# A nanobody against a phage tail assembly protein

Our target was a phage tail assembly protein from Betaproteobacteria. The site combined a stretch of beta strand, a neighbouring helical surface and the loops around them.

The target sequence: MSPTLMSETSRTTQGDPMHLATIELGFPLKRGETEITTITLHKPNSGHLRGVNLRACMEMDADSTVTLVPRISDPKILPQEMIAIDPSDLLQMAAAIANFVLPPSLIAEAAKSVQSPTE

The starting nanobody: QVQLVESGGGSVQAGGSLRLSCAASGYTSSINGVGWFRQAPGKEREGVAALNIRFRVKYYADSVKGRFTVSLDNAKNTVYLQMNSLKPEDTALYYCAATLGFLFIPGTEESYDYWGQGTQVTVSA

The predicted pose of the binder on its target:
Amino acid sequence: MSPTLMSETSRTTQGDPMHLATIELGFPLKRGETEITTITLHKPNSGHLRGVNLRACMEMDADSTVTLVPRISDPKILPQEMIAIDPSDLLQMAAAIANFVLPPSLIAEAAKSVQSPTE
Amino acid sequence: QVQLVESGGGSVQAGGSLRLSCAASGYTSSINGVGWFRQAPGKEREGVAALNIRFRVKYYADSVKGRFTVSLDNAKNTVYLQMNSLKPEDTALYYCAATLGFLFIPGTEESYDYWGQGTQVTVSA
Repeated sequence: MSPTLMSETSRTTQGDPMHLATIELGFPLKRGETEITTITLHKPNSGHLRGVNLRACMEMDADSTVTLVPRISDPKILPQEMIAIDPSDLLQMAAAIANFVLPPSLIAEAAKSVQSPTE
Repeated sequence: QVQLVESGGGSVQAGGSLRLSCAASGYTSSINGVGWFRQAPGKEREGVAALNIRFRVKYYADSVKGRFTVSLDNAKNTVYLQMNSLKPEDTALYYCAATLGFLFIPGTEESYDYWGQGTQVTVSA
């Protein structure tokens, strides 16, 4: 499929993409007198992924997650604040990233195998 | 085998709220994710919300951000889609879908192994 002429200029009805992953932190991040209890991660683009190993992201690598989260989070989490993130919450962030970077072709091949009639 | 049954659809005025339910039965302990999809007349089916049950990550399409919330009731094996501030554009047949896969792409139909029959949501101006 190669609809390059129809590529993405403004069509949201072509399967509205799920660009947002919302995580409720088990251990809220303190920032002075305020507290972050929920974060939303945006699906990364190639600019966000600069210098980040995609295979490591798919494998839920902690260093890759610590590097990427500050670039894609809302509210914005600063790189120095990532050290205060509880490991259990970091795991949730890593899982969200892994799901974002998973190639569709890999899922499509698995789906064909599952749907095949038993022969 | 997993069976999914949606309920909670209906007609509502714009600005209103509805809560859809997706009740799962059968081999439910193997479900790793649930997605909500919708299909408006003459349009392709699109993902609107999803839940990674294992890691408790919730996914949303940009078009429903802040208005829709997905949640799970483990005791009832039921996933909910709370839809607030409904718009006529939300009118569609809504489906829930489940995946047994550890890896899945929340908004991609191919990620999901089981599908419900759908429940109609109609939002009038």

Residues were numbered sequentially along each chain, not by an antibody scheme. Every structure and every change in binding came from prediction, not measurement. Each variant was made by substituting nanobody residues in the running best, and was then compared with it.

## Threonine in place of Ile105

We began in CDR3, with threonine in place of Ile105, and predicted affinity was higher. Isoleucine had rested against the target's Leu102, Pro104 and Ile107. Threonine, also branched but carrying a hydroxyl, exchanged that packing for a hydrogen bond to the backbone of target Leu102. This loop apparently offered a useful polar partner among its greasy side chains. Thr105 was carried forward.

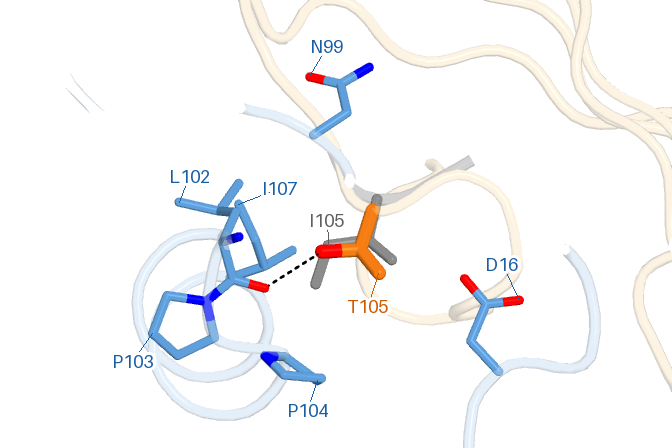
Threonine (orange) in place of Ile105 (gray), with target residues in blue, including Leu102, Pro104 and Ile107. Each close-up shows one of several predicted models, with close polar atoms joined by dashes; the description keeps to bonds found in a majority of the models.

## Threonine, glycine and asparagine in place of Phe55, Arg56 and Val57

In CDR2, threonine in place of Phe55, glycine in place of Arg56 and asparagine in place of Val57 together ranked far worse. Phe55 had covered the target's Met60, Leu91 and Ala95, and Val57 its Ile23 and Gln92, while Arg56 had hardly engaged. The variant could not be placed on the target reliably, so the loss of two hydrophobic anchors was only a plausible explanation.

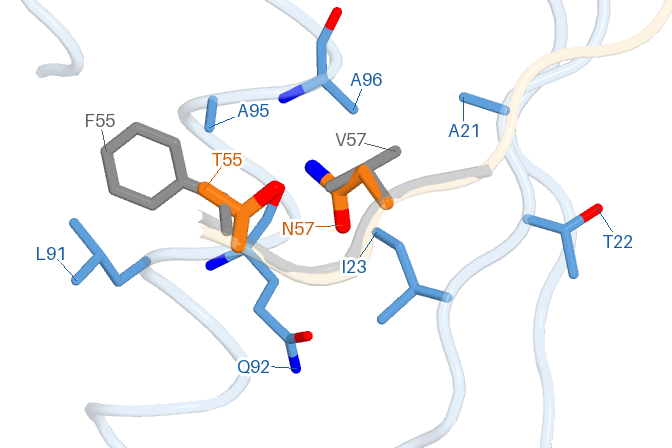
Threonine and asparagine in place of Phe55 and Val57, laid onto the earlier design's pose beside target Ile23, Leu91, Gln92 and Ala95.

## Aspartate, glycine and arginine in place of Asn52, Arg56 and Thr105

With aspartate in place of Asn52 and glycine in place of Arg56 in CDR2, plus arginine in place of Thr105, the nanobody was predicted to bind more tightly. Asp52 hydrogen-bonded to target Asn99, which Asn52 had only grazed in the running best, and position 56 stayed peripheral. Arg105 bonded to the backbone of target Phe100 as well as Leu102, and lay against Leu102 and Ile107, despite the target's positive Lys43 nearby.

Arginine's long stem and polar tip may have combined what isoleucine and threonine had offered separately, though the credit could not be divided. All three substitutions were kept.

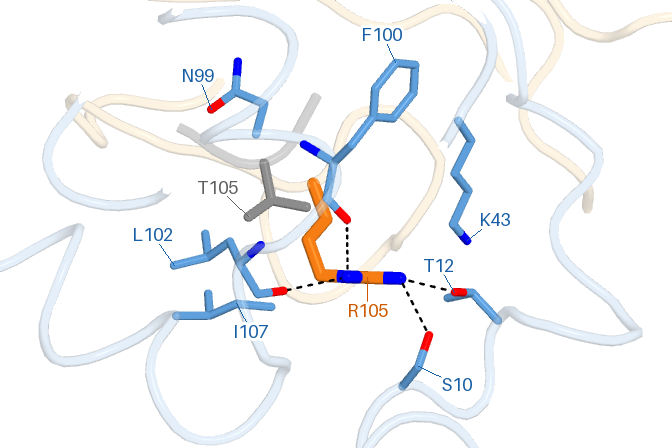
Arginine in place of Thr105, with target Lys43, Phe100, Leu102 and Ile107.

## Tyrosine in place of Leu103

Tyrosine in place of Leu103, in CDR3, ranked worse. Leucine had touched the target's Ala98 and Leu102. Tyrosine retained both, reached target Met60 and hydrogen-bonded to the backbone of target Met58. These richer contacts did not explain the decline.

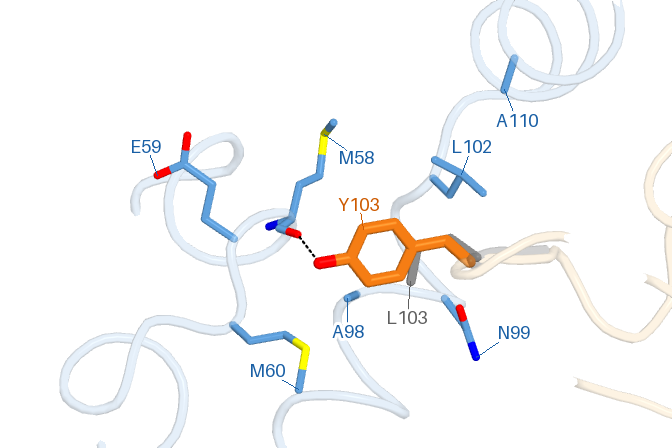
Tyrosine in place of Leu103, with target Met58, Met60, Ala98 and Leu102.

## Leucine in place of Gly107

Further along CDR3 came leucine in place of Gly107, and predicted affinity was far lower. Glycine had skimmed the target's Asp16 and Met18, whereas leucine pressed against its His19. Perhaps there was little room for a side chain, or the loop needed glycine's backbone freedom.

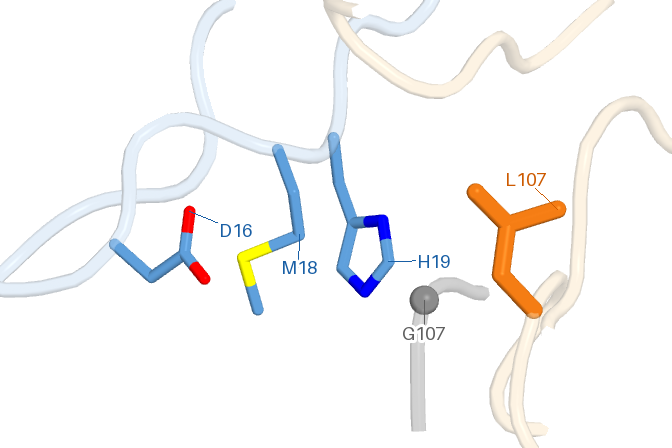
Leucine in place of Gly107, with target Asp16, Met18 and His19.

## Alanine and valine in place of Gly101 and Pro106

A CDR3 variant with alanine in place of Gly101 and valine in place of Pro106 ranked better. Position 101 went from faint contact to nothing steady. Proline had only brushed target Asn99, but Val106 nestled against it and formed a backbone hydrogen bond, possibly because valine has the amide hydrogen that proline lacks.

Elsewhere, the nanobody's Asp52, Tyr59 and Phe104 lost their hydrogen bonds to that asparagine, while its Ala50 and Tyr59 gained packing and its Tyr60 gained a backbone bond to target His19. Neither substitution was tested alone, and both joined the running best.

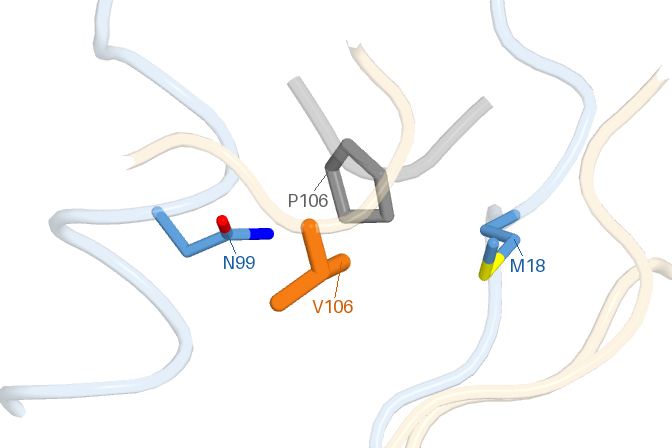
Valine in place of Pro106, with target Met18 and Asn99.

## Methionine in place of Val57

Back in CDR2, the variant with methionine in place of Val57 was predicted to bind far more weakly. Methionine kept valine's contacts with target Ile23 and Gln92 and added Ala95. However, nanobody Tyr59 lost touch with target Ala96, and framework Lys65 lost its salt bridge to target Asp74. The longer side chain may have wedged the surfaces apart.

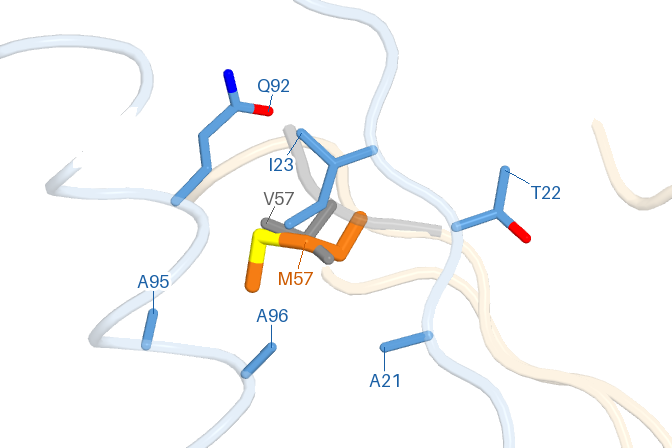
Methionine in place of Val57, with target Ile23, Gln92 and Ala95.

## Tyrosine in place of Phe55

Tyrosine in place of Phe55 left predicted affinity about the same. Either ring sat on the target's Met60, Leu91 and Ala95, and tyrosine added a backbone hydrogen bond to target Gln92. The shared aromatic surface seemed to be what counted at this CDR2 position. Phenylalanine stayed.

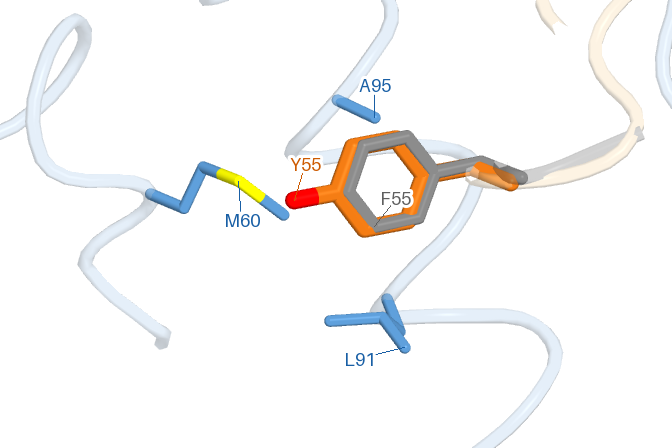
Tyrosine in place of Phe55, with target Met60, Leu91 and Ala95.

## Leucine and isoleucine in place of Phe104 and Arg105

Pairing leucine in place of Phe104 with isoleucine in place of Arg105 gave lower predicted affinity. By now Arg105 had a salt bridge to target Asp16, hydrogen bonds to the target backbone at Asn99 and Leu102, and packing along Leu102, Pro104 and Ile107. Isoleucine merely grazed Asn99. Leu104 met the target's Ile107 and Ala110, where phenylalanine had done little, but this apparently could not compensate.

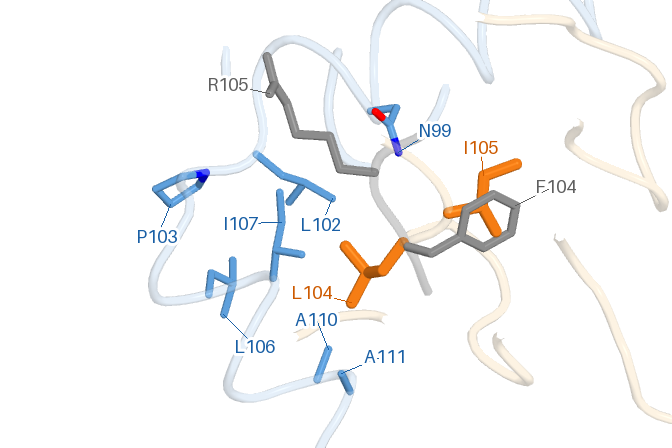
Leucine and isoleucine in place of Phe104 and Arg105, with target Asn99, Leu102, Ile107 and Ala110.

## Serine in place of Arg105

Serine in place of Arg105, on its own, ranked worse. It scarcely reached the target's Asp16, Asn99 and Leu102, and arginine's salt bridge, backbone bonds and packing disappeared. Other nanobody residues regained hydrogen bonds to target Asn99, although Val106 lost its own. This isolated arginine's value, suggesting that the position needed reach as well as polarity.

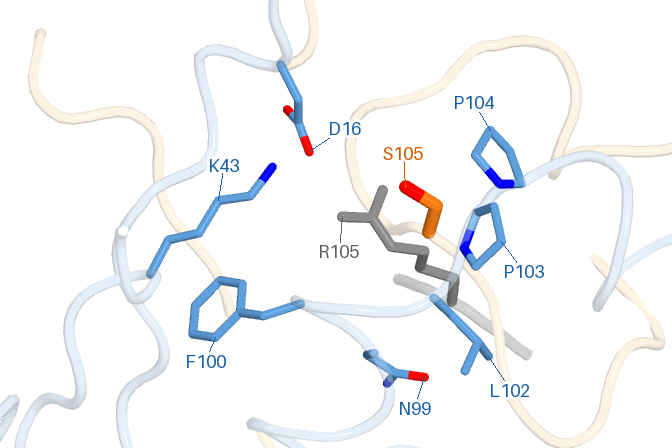
Serine in place of Arg105, with target Asp16, Asn99, Leu102 and Pro104.

## Leucine in place of Phe104

Leucine in place of Phe104, now alone, ranked about level with the running best and was not adopted. Both side chains made only glancing contact around target Asn99 and Leu102. That tolerance pointed to position 105 as the likely source of the earlier pair's decline.

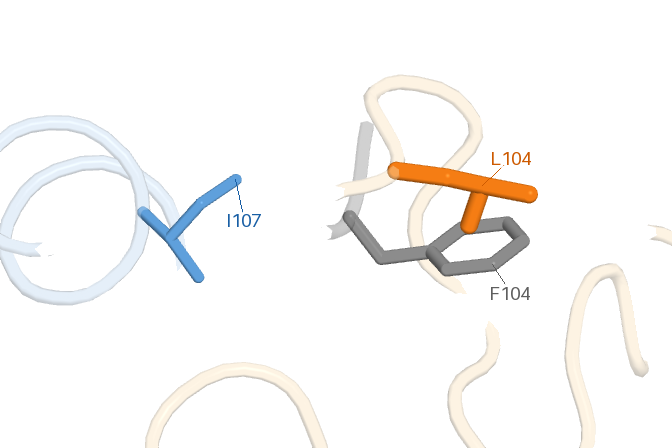
Leucine in place of Phe104, with target Ile107.

## Leucine and tyrosine in place of Arg105 and Ser111

With leucine in place of Arg105 and tyrosine in place of Ser111, both in CDR3, the nanobody was predicted to bind more weakly. Tyrosine leaned on target Leu102 and Ile107, where serine had hardly reached. Leucine, however, had neither charge nor side-chain hydrogen-bond donors and made only faint contacts. Losing arginine's network probably outweighed the new packing.

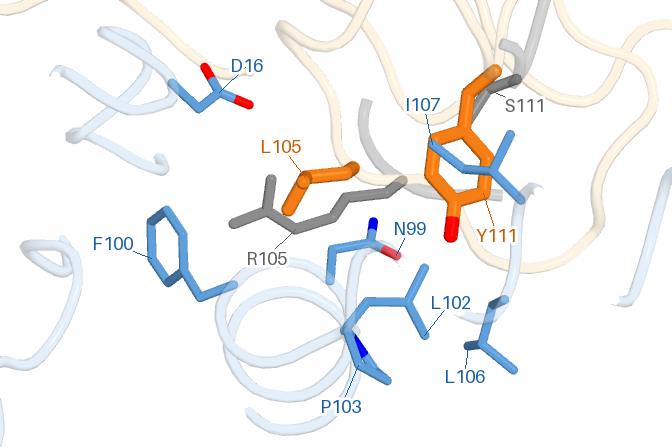
Leucine and tyrosine in place of Arg105 and Ser111, with target Asp16, Asn99, Leu102 and Ile107.

## Tryptophan in place of Tyr59

Tryptophan in place of Tyr59, in CDR2, ranked far worse. Tyrosine had spanned Ala21 on the target's strand and Ala96, Asn99 and Phe100 on its helix. Tryptophan instead lay against target His19 and hydrogen-bonded to its backbone. The larger ring presumably did not fit where strand met helix.

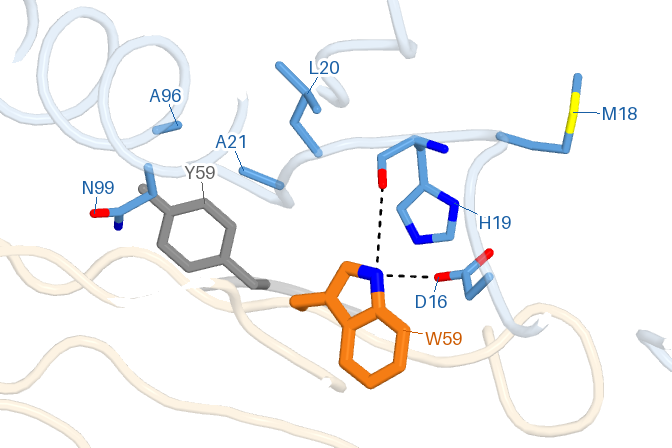
Tryptophan in place of Tyr59, with target His19, Ala21, Ala96 and Asn99.

## Valine, tryptophan and lysine in place of Lys58, Leu103 and Gly107

Another variant combined valine in place of Lys58, tryptophan in place of Leu103 and lysine in place of Gly107. Its predicted affinity was much lower. Position 58, in CDR2, kept its backbone bond to target Thr22. Tryptophan gave up leucine's packing against target Leu102 and Ile107, and lysine settled on target Asp16 and Met18 as nanobody Arg105 lost some contacts. Crowding in CDR3 was a reasonable guess, but no single substitution could be blamed.

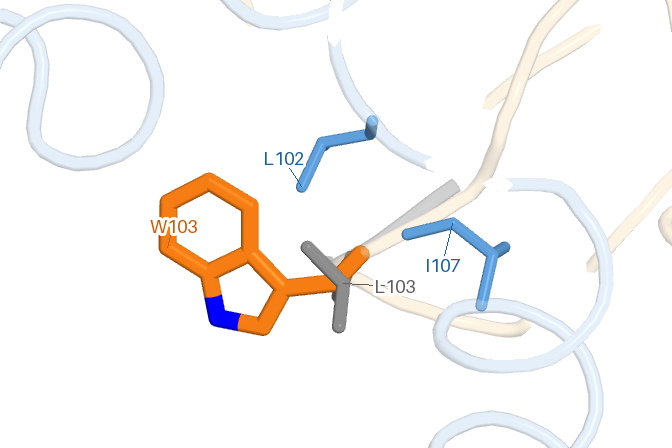
Tryptophan in place of Leu103, with target Leu102 and Ile107.

## Alanine and glycine in place of Lys58 and Thr108

Alanine in place of Lys58, with glycine in place of Thr108 in CDR3, made little difference to predicted affinity. The bond from position 58 to target Thr22 survived again, as befitted one between two backbones. Position 108 remained marginal, brushing target Asp16 instead of Pro104 and Ile107. Neither substitution was kept.

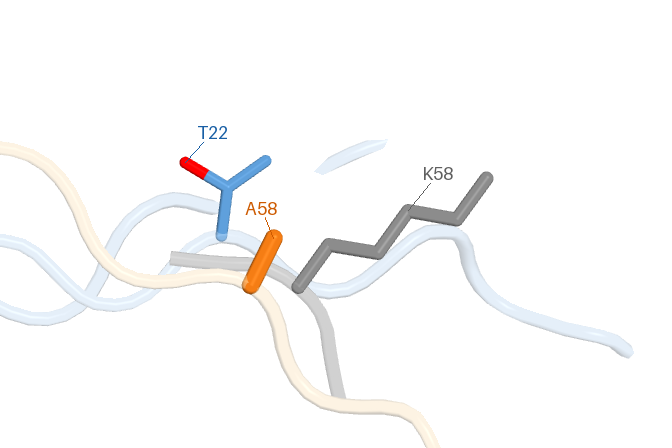
Alanine in place of Lys58, with target Thr22.

## Histidine in place of Ser111

Histidine in place of Ser111 ranked about the same. Unlike the short serine, it rested on target Pro104 and hydrogen-bonded to the backbone there and at Leu106. Meanwhile nanobody Arg105 lost its packing against target Asp16 and its bond to Asn99, so gains and losses may have cancelled. Serine remained.

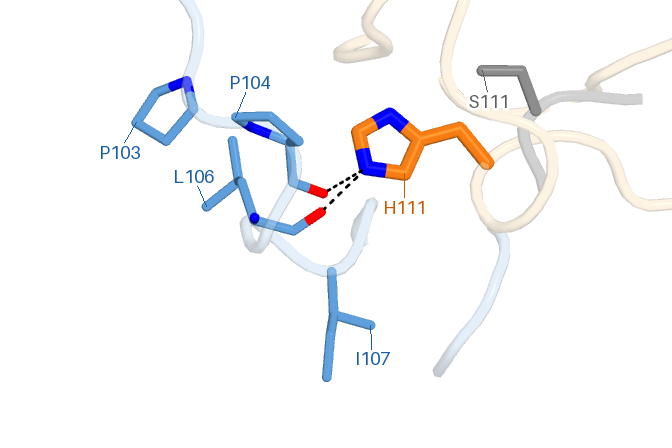
Histidine in place of Ser111, with target Pro104, Leu106 and Ile107.

## Arginine, glycine and proline in place of Gly56, Arg105 and Val106

The variant with arginine in place of Gly56, glycine in place of Arg105 and proline in place of Val106 was predicted to bind more weakly. Position 56 still only skimmed target Gln92. Gly105 lost arginine's network, and Pro106 touched target Asn99 without valine's backbone bond. Both CDR3 losses could have contributed.

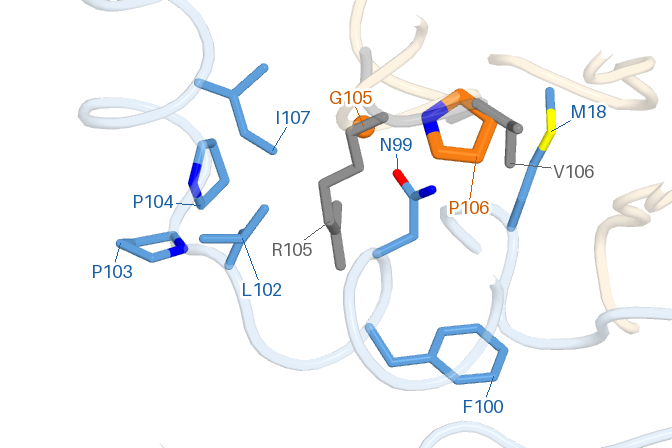
Glycine and proline in place of Arg105 and Val106, with target Asn99, Leu102, Pro104 and Ile107.

## The design with Asp52, Gly56, Ala101, Arg105 and Val106

The overall best carried aspartate in place of Asn52, glycine in place of Arg56, alanine in place of Gly101, arginine in place of Ile105 and valine in place of Pro106. It ranked far better than the starting nanobody, and its interface was modelled with confidence.

Its sequence: QVQLVESGGGSVQAGGSLRLSCAASGYTSSINGVGWFRQAPGKEREGVAALDIRFGVKYYADSVKGRFTVSLDNAKNTVYLQMNSLKPEDTALYYCAATLAFLFRVGTEESYDYWGQGTQVTVSA

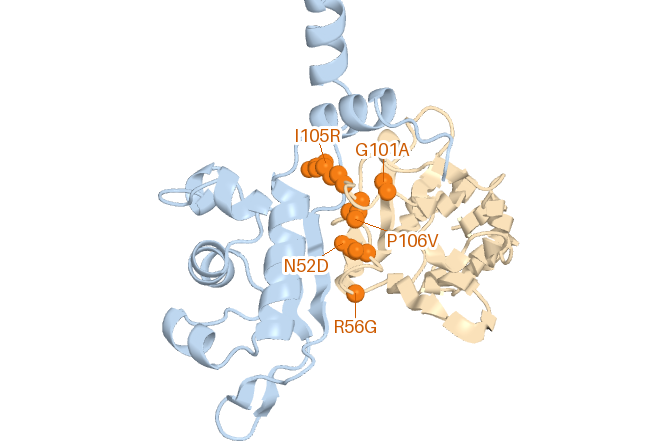
The whole final complex, with the target pale blue, the nanobody pale orange and side chains that differ from the start as orange spheres.

So what did this target want? The predictions favored a binder that paired its backbone with the target's strand through positions 58 and 60, supported by framework Asp62 and Lys65. In CDR2 they favored closely fitted side chains: an aromatic ring at 55, a compact valine at 57, and tyrosine at 59 between strand and helix. In CDR3 they favored leucine at 103, glycine at 107 and arginine at 105, reaching both target Asp16 and the backbone around target Leu102. Valine at 106, bonded to target Asn99, was favored in company with alanine at 101.

The predictions argued against extra bulk at 57, 59, 103 or 107, and against trading Arg105 for a short or purely hydrophobic residue. Added contacts were no guarantee of higher predicted affinity, particularly when they displaced existing ones.